Researcher: The binder covers a patch of strands and loops, mostly near the N-terminus, on a cyclic nucleotide-binding domain-containing protein from a Nitrospinota bacterium. It is an antibody Fv, and numbering runs sequentially along each chain, not by an antibody scheme.

The target is: MRSIRVKKGDVVFAEGSISDAFYIILDGHFEISKLDSLGNKRLIGTLRPNEFFGEMGLITGESRTATVKALSHGELLIFSHDEFNDLLNKKPKFLRPILRVMAKRLSDSLPQAK

The starting Fv is: VH: EVKLEESGGGLVQPGGSMKLSCAASGFTFKDNYMDWVRQSPEKGLEWVAEISTKEKNYAIHYAESVKGRFTVSRDDSKSSVYLQMNSLRAEDTGIYYCSGDGDKYWGQGTLVTVSA VL: QVVLTQSPGIMSASPGEKVTITCSASSSVGLMYWFQQKPGTSPKLWIYSTSNLASGVPARFRGSGSGTSYSLTISRMEAEDAATYYCQQHTRNSYTFGGGTKLEIK

Backbone model:
């Protein structure tokens, strides 16, 4: 694992790209977005230090489901696919926080019933 | 229109000191990290120093080759960044650029020559 | 510190040829940046975050790669593309550039 610095406006990865890494935010603010059916940007949410992203495609085997863009200069801890699997196998205490984030993101993506 | 203009370069003896200035306009200077990068024929492009924003408490990073000898600073009210260079060595010779807005903008550079 | 090795150091291409410039990192990096420099001018950001073209960069340019291996590709060489290209990476407390690739028009 290693850390990288990102500049304001950097696209860490784009919707539809290959899922090859998991990221933990050490510093900075990031946005998650998708394109709607008309091709317009729809904001899914923002992320702050100590939050993470990029886990879904590594777990599901699918491409990126959203675009992640830096809103500020920042710093990210990067885990390759193998490093991510190693993290989960050797430090199972990280499983519950990841599951909580995935459940929250799933809940937020569901239509409001009323 | 964005402009970055470096000044203060020239000829200096080894062991001497020099202060470079970079005046910026055309973008929101206070919200952007600023960097110093130098270029020489022998070493190509080398990053020298970075200074962050007020939001990041003006955190500073230096290349190992200049740490302890160079000091970067900024004045947001003047939209300016500075590089104080002490204990200069021959290998510090080069064109010094300031850059900003994610390295989107670069000045024209100022030449620093360290020679006896 | 991450060392970036560009290949080739110098190359020539005729108008219309496909050009590929590579940048190899001594250890894995997450994103790569590319700069174009013409003689007598300062570097210009050309490709950011591995694959995104900076403003005003012609669509014939592409960036790609991951891990330790990155490339800049020009689908069809034009005379104005003759320049030196530098790759750059940002790891914690280290910014490093490649040694450059001088691209000449035949």
């Amino acid at each position: 694992m290693r850390s990288i610095r990102v500049k304001k406006g950097d696209v860490v990865f784009a919707e539809g790209s290959i899922s090859d890494a998991f990221y933990i935010i050490l510093d900075g603010h990031f946005e998650i977005s998708k394109l709607d059916s008309l091709g317009n940007k729809r904001l899914i949410g923002t992320l702050r230090p100590n939050e993470f992203f990029g886990e879904m495609g590594l777990i599901t085997g699918e491409s990126r489901t959203a675009t992640v863009k830096a809103l500020s200069h920042g710093e990210l801890l990067i885990f390759s696919h193998d490093e991510f699997n190693d993290l989960l196998n050797k430090k199972p205490k990280f499983l519950r926080p990841i599951l909580r984030v995935m459940a929250k993101r799933l809940s937020d993506s569901l239509p409001q019933a009323k | 229109e964005v402009k970055l203009e470096e000044s203060g370069g020239g000829l200096v003896q080894p062991g001497g000191s020099m202060k470079l200035s970079c005046a910026a306009s055309g973008f929101t200077f206070k919200d952007n990290y600023m960097d110093w990068v130098r270029q020489s024929p022998e070493k190509g492009l080398e990053w020298v120093a970075e200074i962050s924003t007020k939001e990041k408490n003006y955190a500073i990073h230096y290349a190992e080759s200049v740490k302890g000898r160079f000091t970067v600073s900024r004045d947001d009210s003047k939209s300016s960044v500075y590089l104080q260079m002490n204990s200069l060595r021959a290998e510090d010779t080069g064109i010094y650029y300031c850059s900003g807005d994610g390295d989107k903008y670069w000045g024209q550079g100022t030449l620093v020559t360290v020679s006896a | 510190q991450v060392v970036l090795t560009q290949s080739p150091g110098i190359m020539s291409a005729s108008p219309g040829e496909k050009v590929t410039i590579t940048c190899s990192a001594s250890s894995s990096v997450g994103l790569m940046y590319w700069f174009q420099q013409k003689p007598g001018t300062s570097p210009k950001l050309w490709i950011y975050s591995t694959s995104n073209l900076a403003s005003g960069v012609p669509a014939r340019f592409r960036g790609s790669g991951s891990g330790t291996s990155y490339s800049l590709t020009i689908s069809r060489m034009e005379a104005e593309d003759a320049a030196t290209y530098y790759c750059q990476q940002h790891t914690r407390n280290s910014y490093t550039f490649g040694g450059g690739t001088k691209l000449e028009i035949k």

What holds them together?

Modeller: The structures are predictions, and every verdict on binding is computed from their interfaces, not measured. At the start, VH E50, K56 and D103 form salt bridges with target R5, D27 and K7, respectively. VL Y33 and S49 hydrogen-bond to target D10, and VL L31 rests against target I4.

Researcher: What does VL Y33K in CDR-L1 do?

Modeller: It is predicted to be strongly deleterious. The tyrosine both lies against target D10 and hydrogen-bonds to it, while the lysine design has no reliable binding pose. Lysine complements aspartate in charge, but a flexible chain apparently cannot replace the ring and its well-placed hydroxyl.

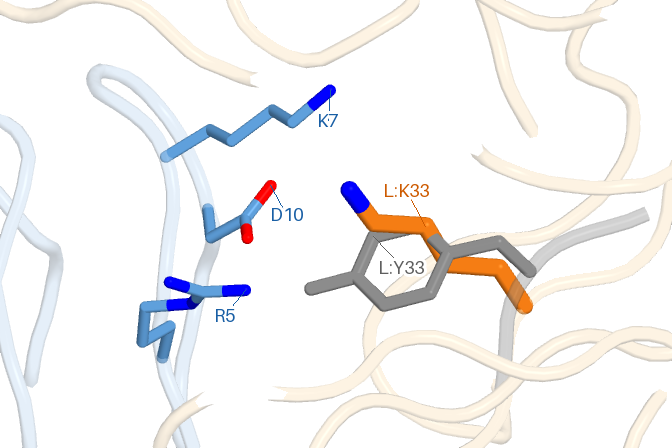
VL Y33K is shown with the old side chain in gray, the new one in orange and target R5, K7 and D10 in blue. The close-ups each come from a single predicted structure, whose polar contacts are dashed; the text follows the consensus of the predictions, so the two can differ.

Researcher: And VH G102M with D103W, in CDR-H3?

Modeller: The predicted effect is strongly deleterious. In the parent sequence, VH G102 grazes target K7 and VH D103 pairs with its charge. The new design cannot be placed with confidence. Losing the acid or adding bulk could each be responsible.

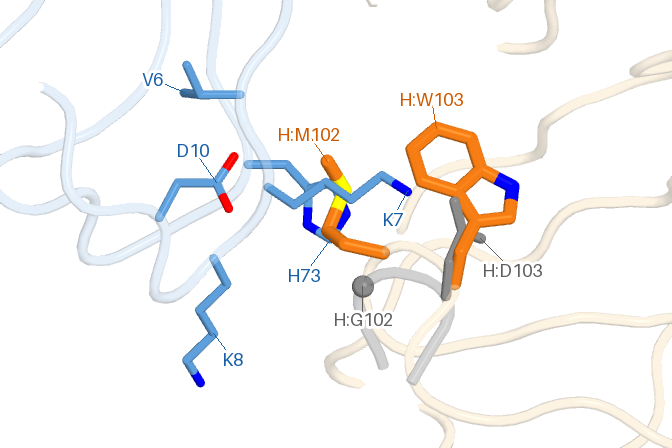
VH G102M and D103W are overlaid on the parent pose near target K7 and K8.

Researcher: What about VL R92D in CDR-L3?

Modeller: That is predicted to be neutral, so the parent sequence stays. The arginine's packing against target S3 and salt bridge to target E75 give way to a backbone hydrogen bond with S3. Elsewhere, VH D35 gains a salt bridge to target K7, and target R5 gains hydrogen bonds with VL H90 and N93 while losing one with VH H61. These changes may cancel out.

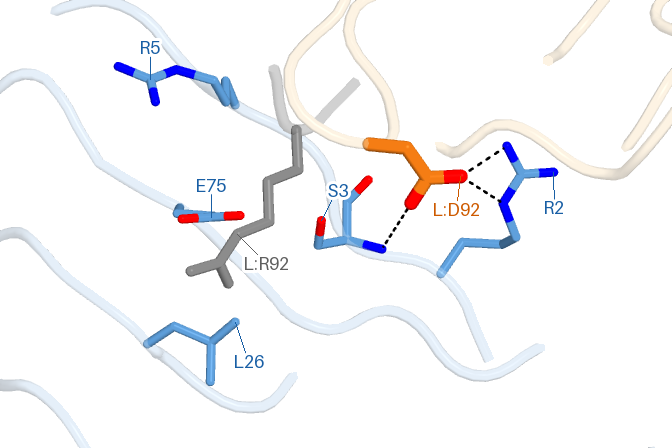
VL R92D appears with target R2, S3 and E75.

Researcher: How does VH Y33R in CDR-H1 fare alongside VH G102L?

Modeller: This design is predicted to be strongly deleterious. VH Y33 originally leans on target H73, with VH G102 just reaching target K7. No dependable pose remains. Extra positive charge and bulk may suit this lysine-bearing loop poorly, but the swaps cannot be judged separately.

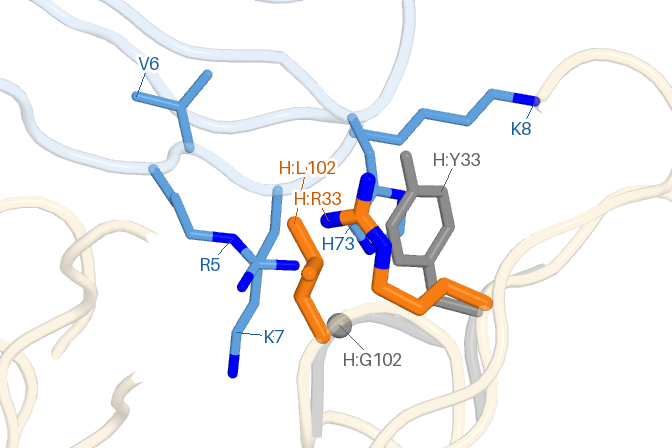
VH Y33R and G102L are laid onto the parent pose beside target K7, K8 and H73.

Researcher: And VL N93R, in CDR-L3?

Modeller: It is predicted to be deleterious. The asparagine has no consistent target contact, so a lost bond does not explain why the pose becomes uncertain. One possibility is that the new arginine repels nearby target R5.

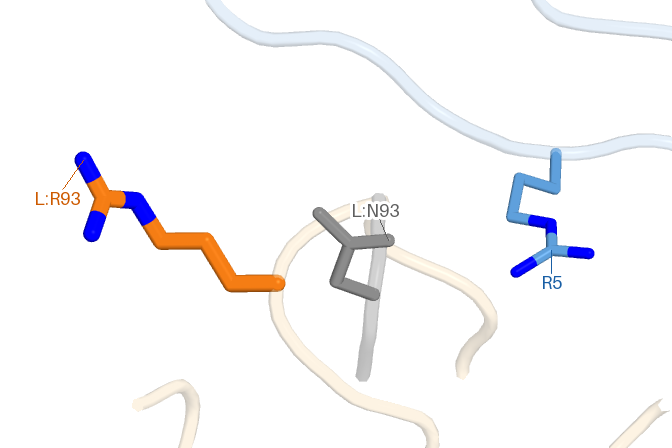
VL N93R is superimposed on the parent pose near target R5.

Researcher: What happens with VL S49Y in CDR-L2 and Y95L in CDR-L3?

Modeller: Together they are predicted to be strongly deleterious. VL S49 hydrogen-bonds to target D10 and the V11 backbone, and VL Y95 lies against target R5. After the swaps, the Fv has no convincing placement. Tyrosine may crowd the serine's space, and leucine lacks the flat face that suits an arginine.

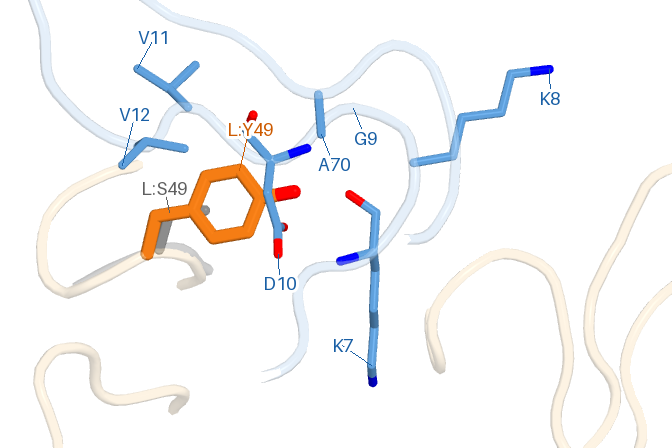
VL S49Y is overlaid on the parent pose by target D10 and V11.

Researcher: Suppose VL Y95L comes with VH E50Y, in CDR-H2.

Modeller: Strongly deleterious is again the prediction. Both original residues hold target R5, the glutamate by charge and the tyrosine by packing, and the new pose is unreliable. VL Y95L is common to both designs, but never appears alone, so its share is unknown.

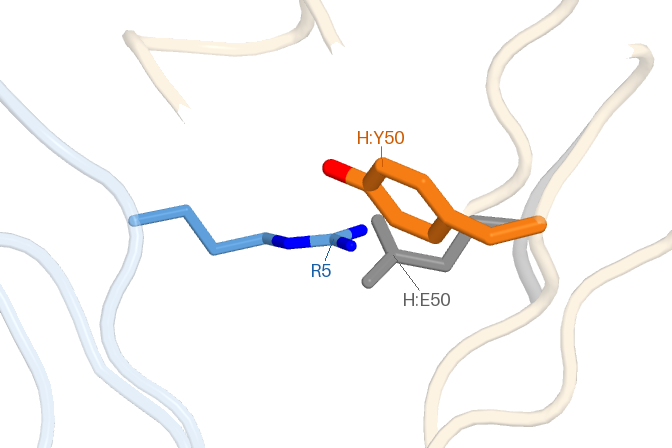
VH E50Y is shown beside target R5.

Researcher: What of the framework swap VL Y48R with VL R92N?

Modeller: The pair is predicted to be neutral and is not kept. VL Y48 only brushes target G9 and D10, whereas arginine forms a salt bridge with D10 and a hydrogen bond to the target K8 backbone. VL N92 bonds to the target S3 backbone, giving up the bridge to target E75. Other gains include VH D35 pairing with target K7, while VL S28 loses its hydrogen bond to target R2. New polar contacts need not improve predicted binding, perhaps because burying polar groups costs them their water.

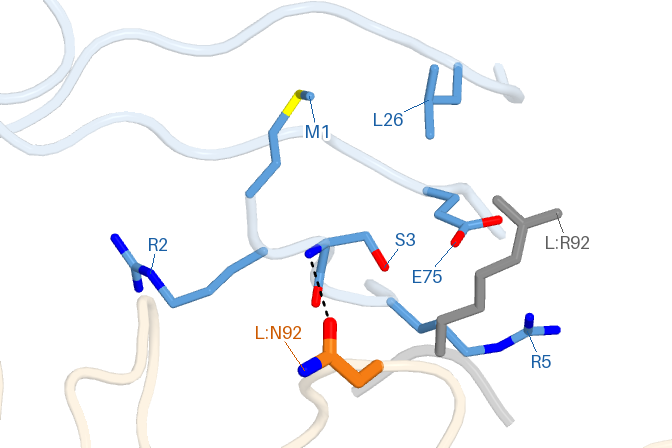
VL R92N is drawn with target R2, S3 and E75.

Researcher: How about VH G102S with VL T91V, in the two CDR3 loops?

Modeller: This design is predicted to be strongly beneficial and becomes the parent sequence. Where glycine hardly reaches target K7, serine packs against it and hydrogen-bonds to the target K8 backbone. VL V91, like the threonine, only skims target S3 and I4. The contacts point toward the serine, though neither swap is isolated. VH D35 also pairs with target K7, VL H90 and N93 bond to target R5, and VL R92 loses target E75, but those shifts accompany neutral VL R92D too.

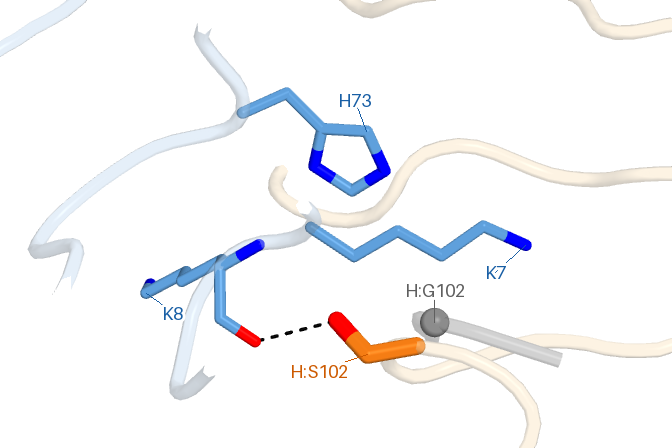
VH G102S appears with target K7, K8 and H73.

Researcher: From there, what do VH K56T in CDR-H2 and VL Y95P do?

Modeller: They are predicted to be strongly deleterious. VH K56 supplies the salt bridge to target D27, and VL Y95 in this parent sequence rests on target K7. Removing both the charge and the ring leaves no trustworthy pose, and proline might also distort CDR-L3.

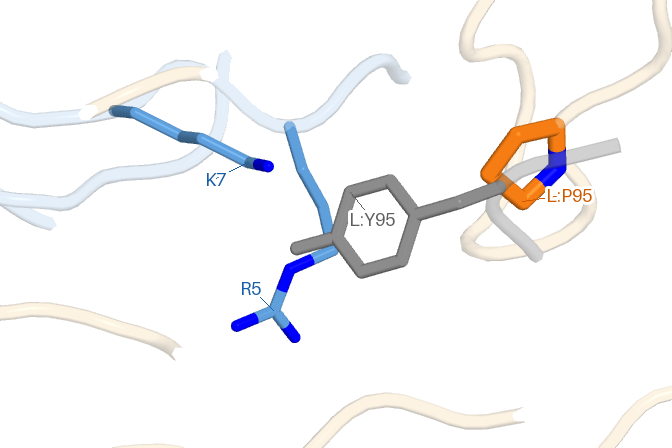
VL Y95P is shown near target R5 and K7.

Researcher: And VL L31S in CDR-L1, combined with VL Y48D?

Modeller: The prediction is strongly deleterious. VL L31 contacts target I4, and VL Y48 now sits against target D10 and V11. The new design's placement is uncertain. Small polar replacements probably sacrifice that packing, and the aspartate may repel D10.

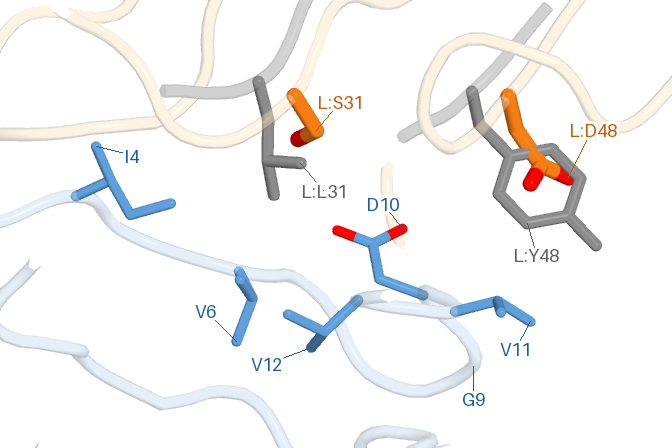
VL L31S and Y48D are laid onto the parent pose near target I4, D10 and V11.

Researcher: What about VL G30W and L31F in that same CDR?

Modeller: These too are predicted to be strongly deleterious. VL G30 lightly touches target I78, next to the leucine's contact with target I4. With the aromatic pair, no clear binding mode emerges, suggesting too little room for such rings.

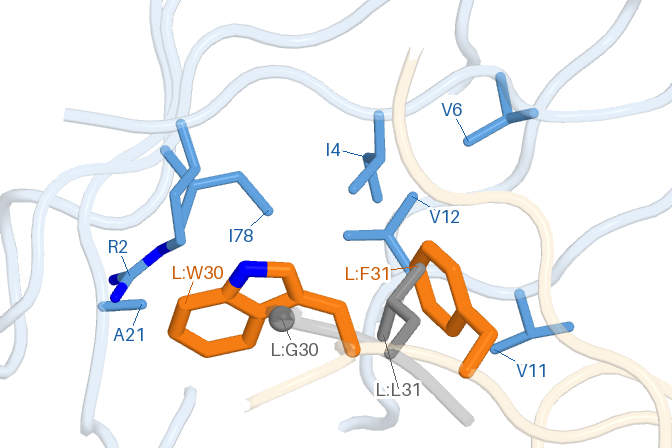
VL G30W and L31F are drawn with target I4, V6 and I78.

Researcher: And VL L31Y alone?

Modeller: By itself it is predicted to be strongly deleterious. The leucine's fit against target I4 gives way to an unresolved pose. Along with the serine and phenylalanine designs, this suggests a preference for a medium-sized aliphatic side chain.

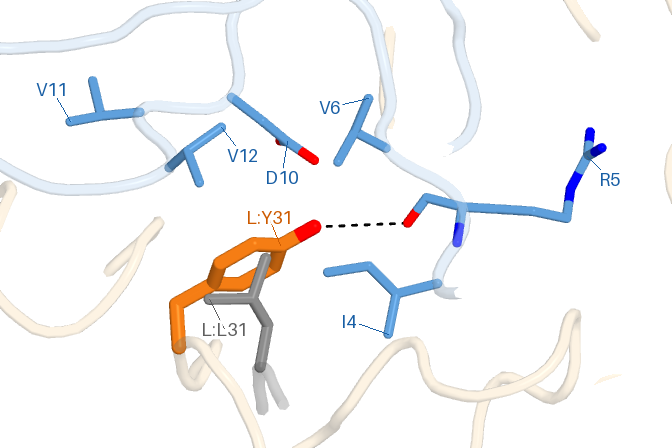
VL L31Y appears among target I4, V6 and D10.

Researcher: What does VL S94P do in CDR-L3?

Modeller: It is predicted to be beneficial and joins the parent sequence. Neither serine nor proline keeps a contact with the target. However, VL V91 now packs against target I4 and makes a backbone hydrogen bond with target R5. Packing is lost between VH D103 and target K7, VL S28 and target R2, and VL L31 and target I4. Proline restricts the backbone, so it may act indirectly by favoring a useful loop shape.

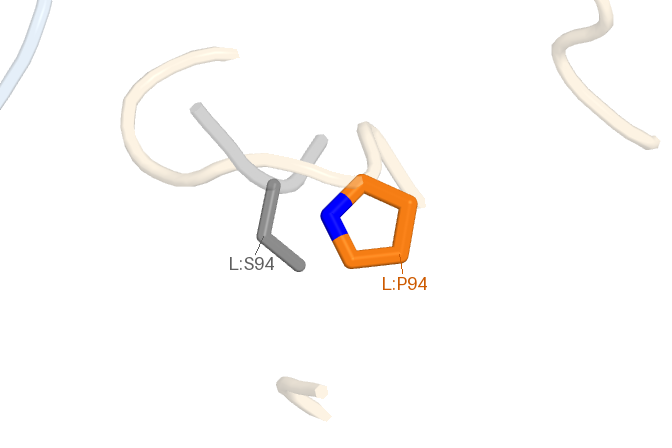
VL S94P is shown with no target residue close enough to draw.

Researcher: How do VL S49F and R92F fare?

Modeller: That combination is predicted to be strongly deleterious. VL R92 by now scarcely meets target S3, but VL S49 bonds to target D10 and the V11 backbone while packing against V11. Phenylalanine has no hydroxyl for such bonds, and the design finds no reliable pose. Since VL position 92 tolerates other swaps, the serine's loss is the likelier cause.

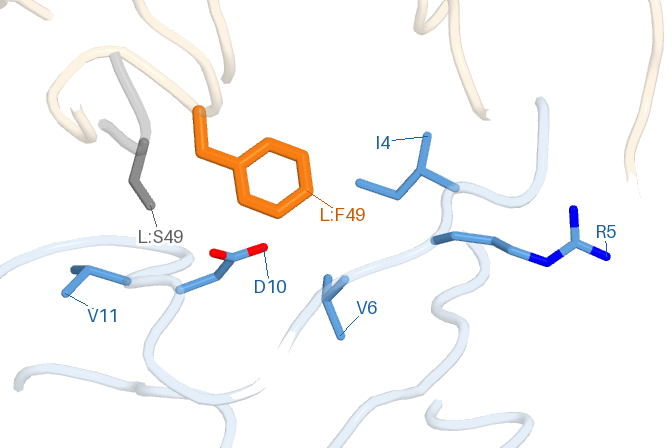
VL S49F is drawn beside target D10 and V11.

Researcher: And VL N52Q in CDR-L2 with VL N93L?

Modeller: The predicted effect is beneficial, and both swaps carry forward. VL Q52 packs against target V11 just as the asparagine does. VL L93 turns a glancing touch on target R5 into packing, plausibly along the arginine's aliphatic stem and without the like charge that VL N93R brings. Either swap could contribute.

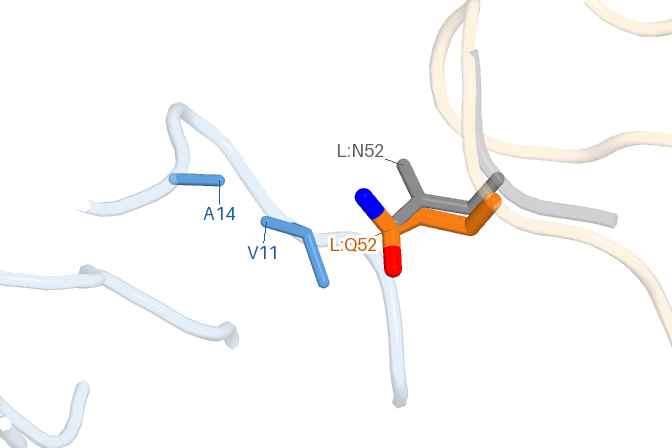
VL N52Q appears with target V11 and A14.

Researcher: What about VH K30S and N32D in CDR-H1?

Modeller: They are predicted to be neutral, leaving the parent sequence unchanged. Neither original residue engages the target consistently. VH S30 does not either, and VH D32 merely brushes target H73, so both seem peripheral.

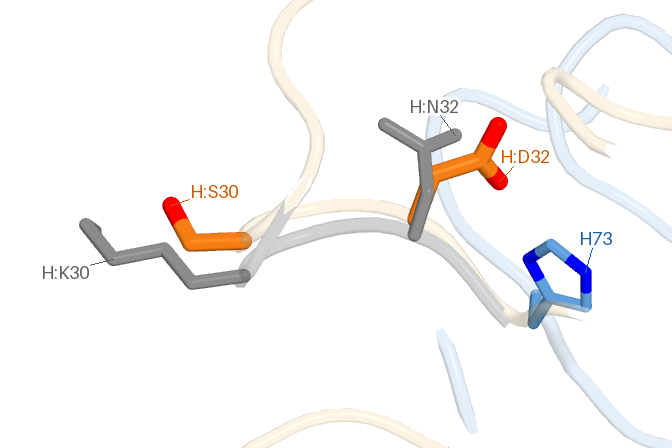
VH K30S and N32D are shown with target H73.

Researcher: Which design comes out best overall?

Modeller: The one carrying VH G102S and VL N52Q, T91V, N93L and S94P. Its predicted binding is far better than the starting design's, and its interface is modelled with confidence.

Its sequence is: VH: EVKLEESGGGLVQPGGSMKLSCAASGFTFKDNYMDWVRQSPEKGLEWVAEISTKEKNYAIHYAESVKGRFTVSRDDSKSSVYLQMNSLRAEDTGIYYCSGDSDKYWGQGTLVTVSA VL: QVVLTQSPGIMSASPGEKVTITCSASSSVGLMYWFQQKPGTSPKLWIYSTSQLASGVPARFRGSGSGTSYSLTISRMEAEDAATYYCQQHVRLPYTFGGGTKLEIK

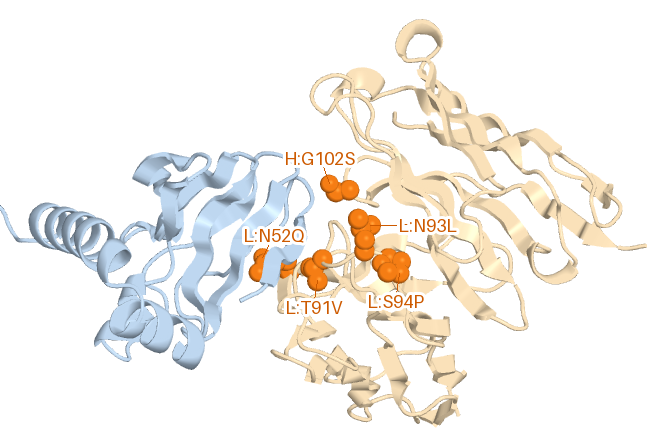
The whole final complex shows the target in pale blue, the binder in pale orange and the side chains that differ from the start as orange spheres.

Researcher: So what does this target want from a binder?

Modeller: The predictions favor matched charges: acids at VH 35 and 103 for target K7, an acid at VH 50 for target R5, and lysine at VH 56 for target D27. They favor hydroxyl-bearing residues along the target loop, with VL Y33 and S49 at D10 and a small serine at VH 102 beside K7 and K8. Packing comes from VH Y33 on target H73, VL Q52 on target V11, and VL V91 and L93 on target I4 and R5. VL Y95 hydrogen-bonds to that same R5, and VL P94 probably shapes CDR-L3.

They disfavor lysine at VL 33, arginine at VL 93 and tyrosine in place of VL L31. On the weaker evidence of paired swaps, they also argue against bulk at VL 49 or VH 102, replacing VL Y95, and removing the salt bridges made by VH.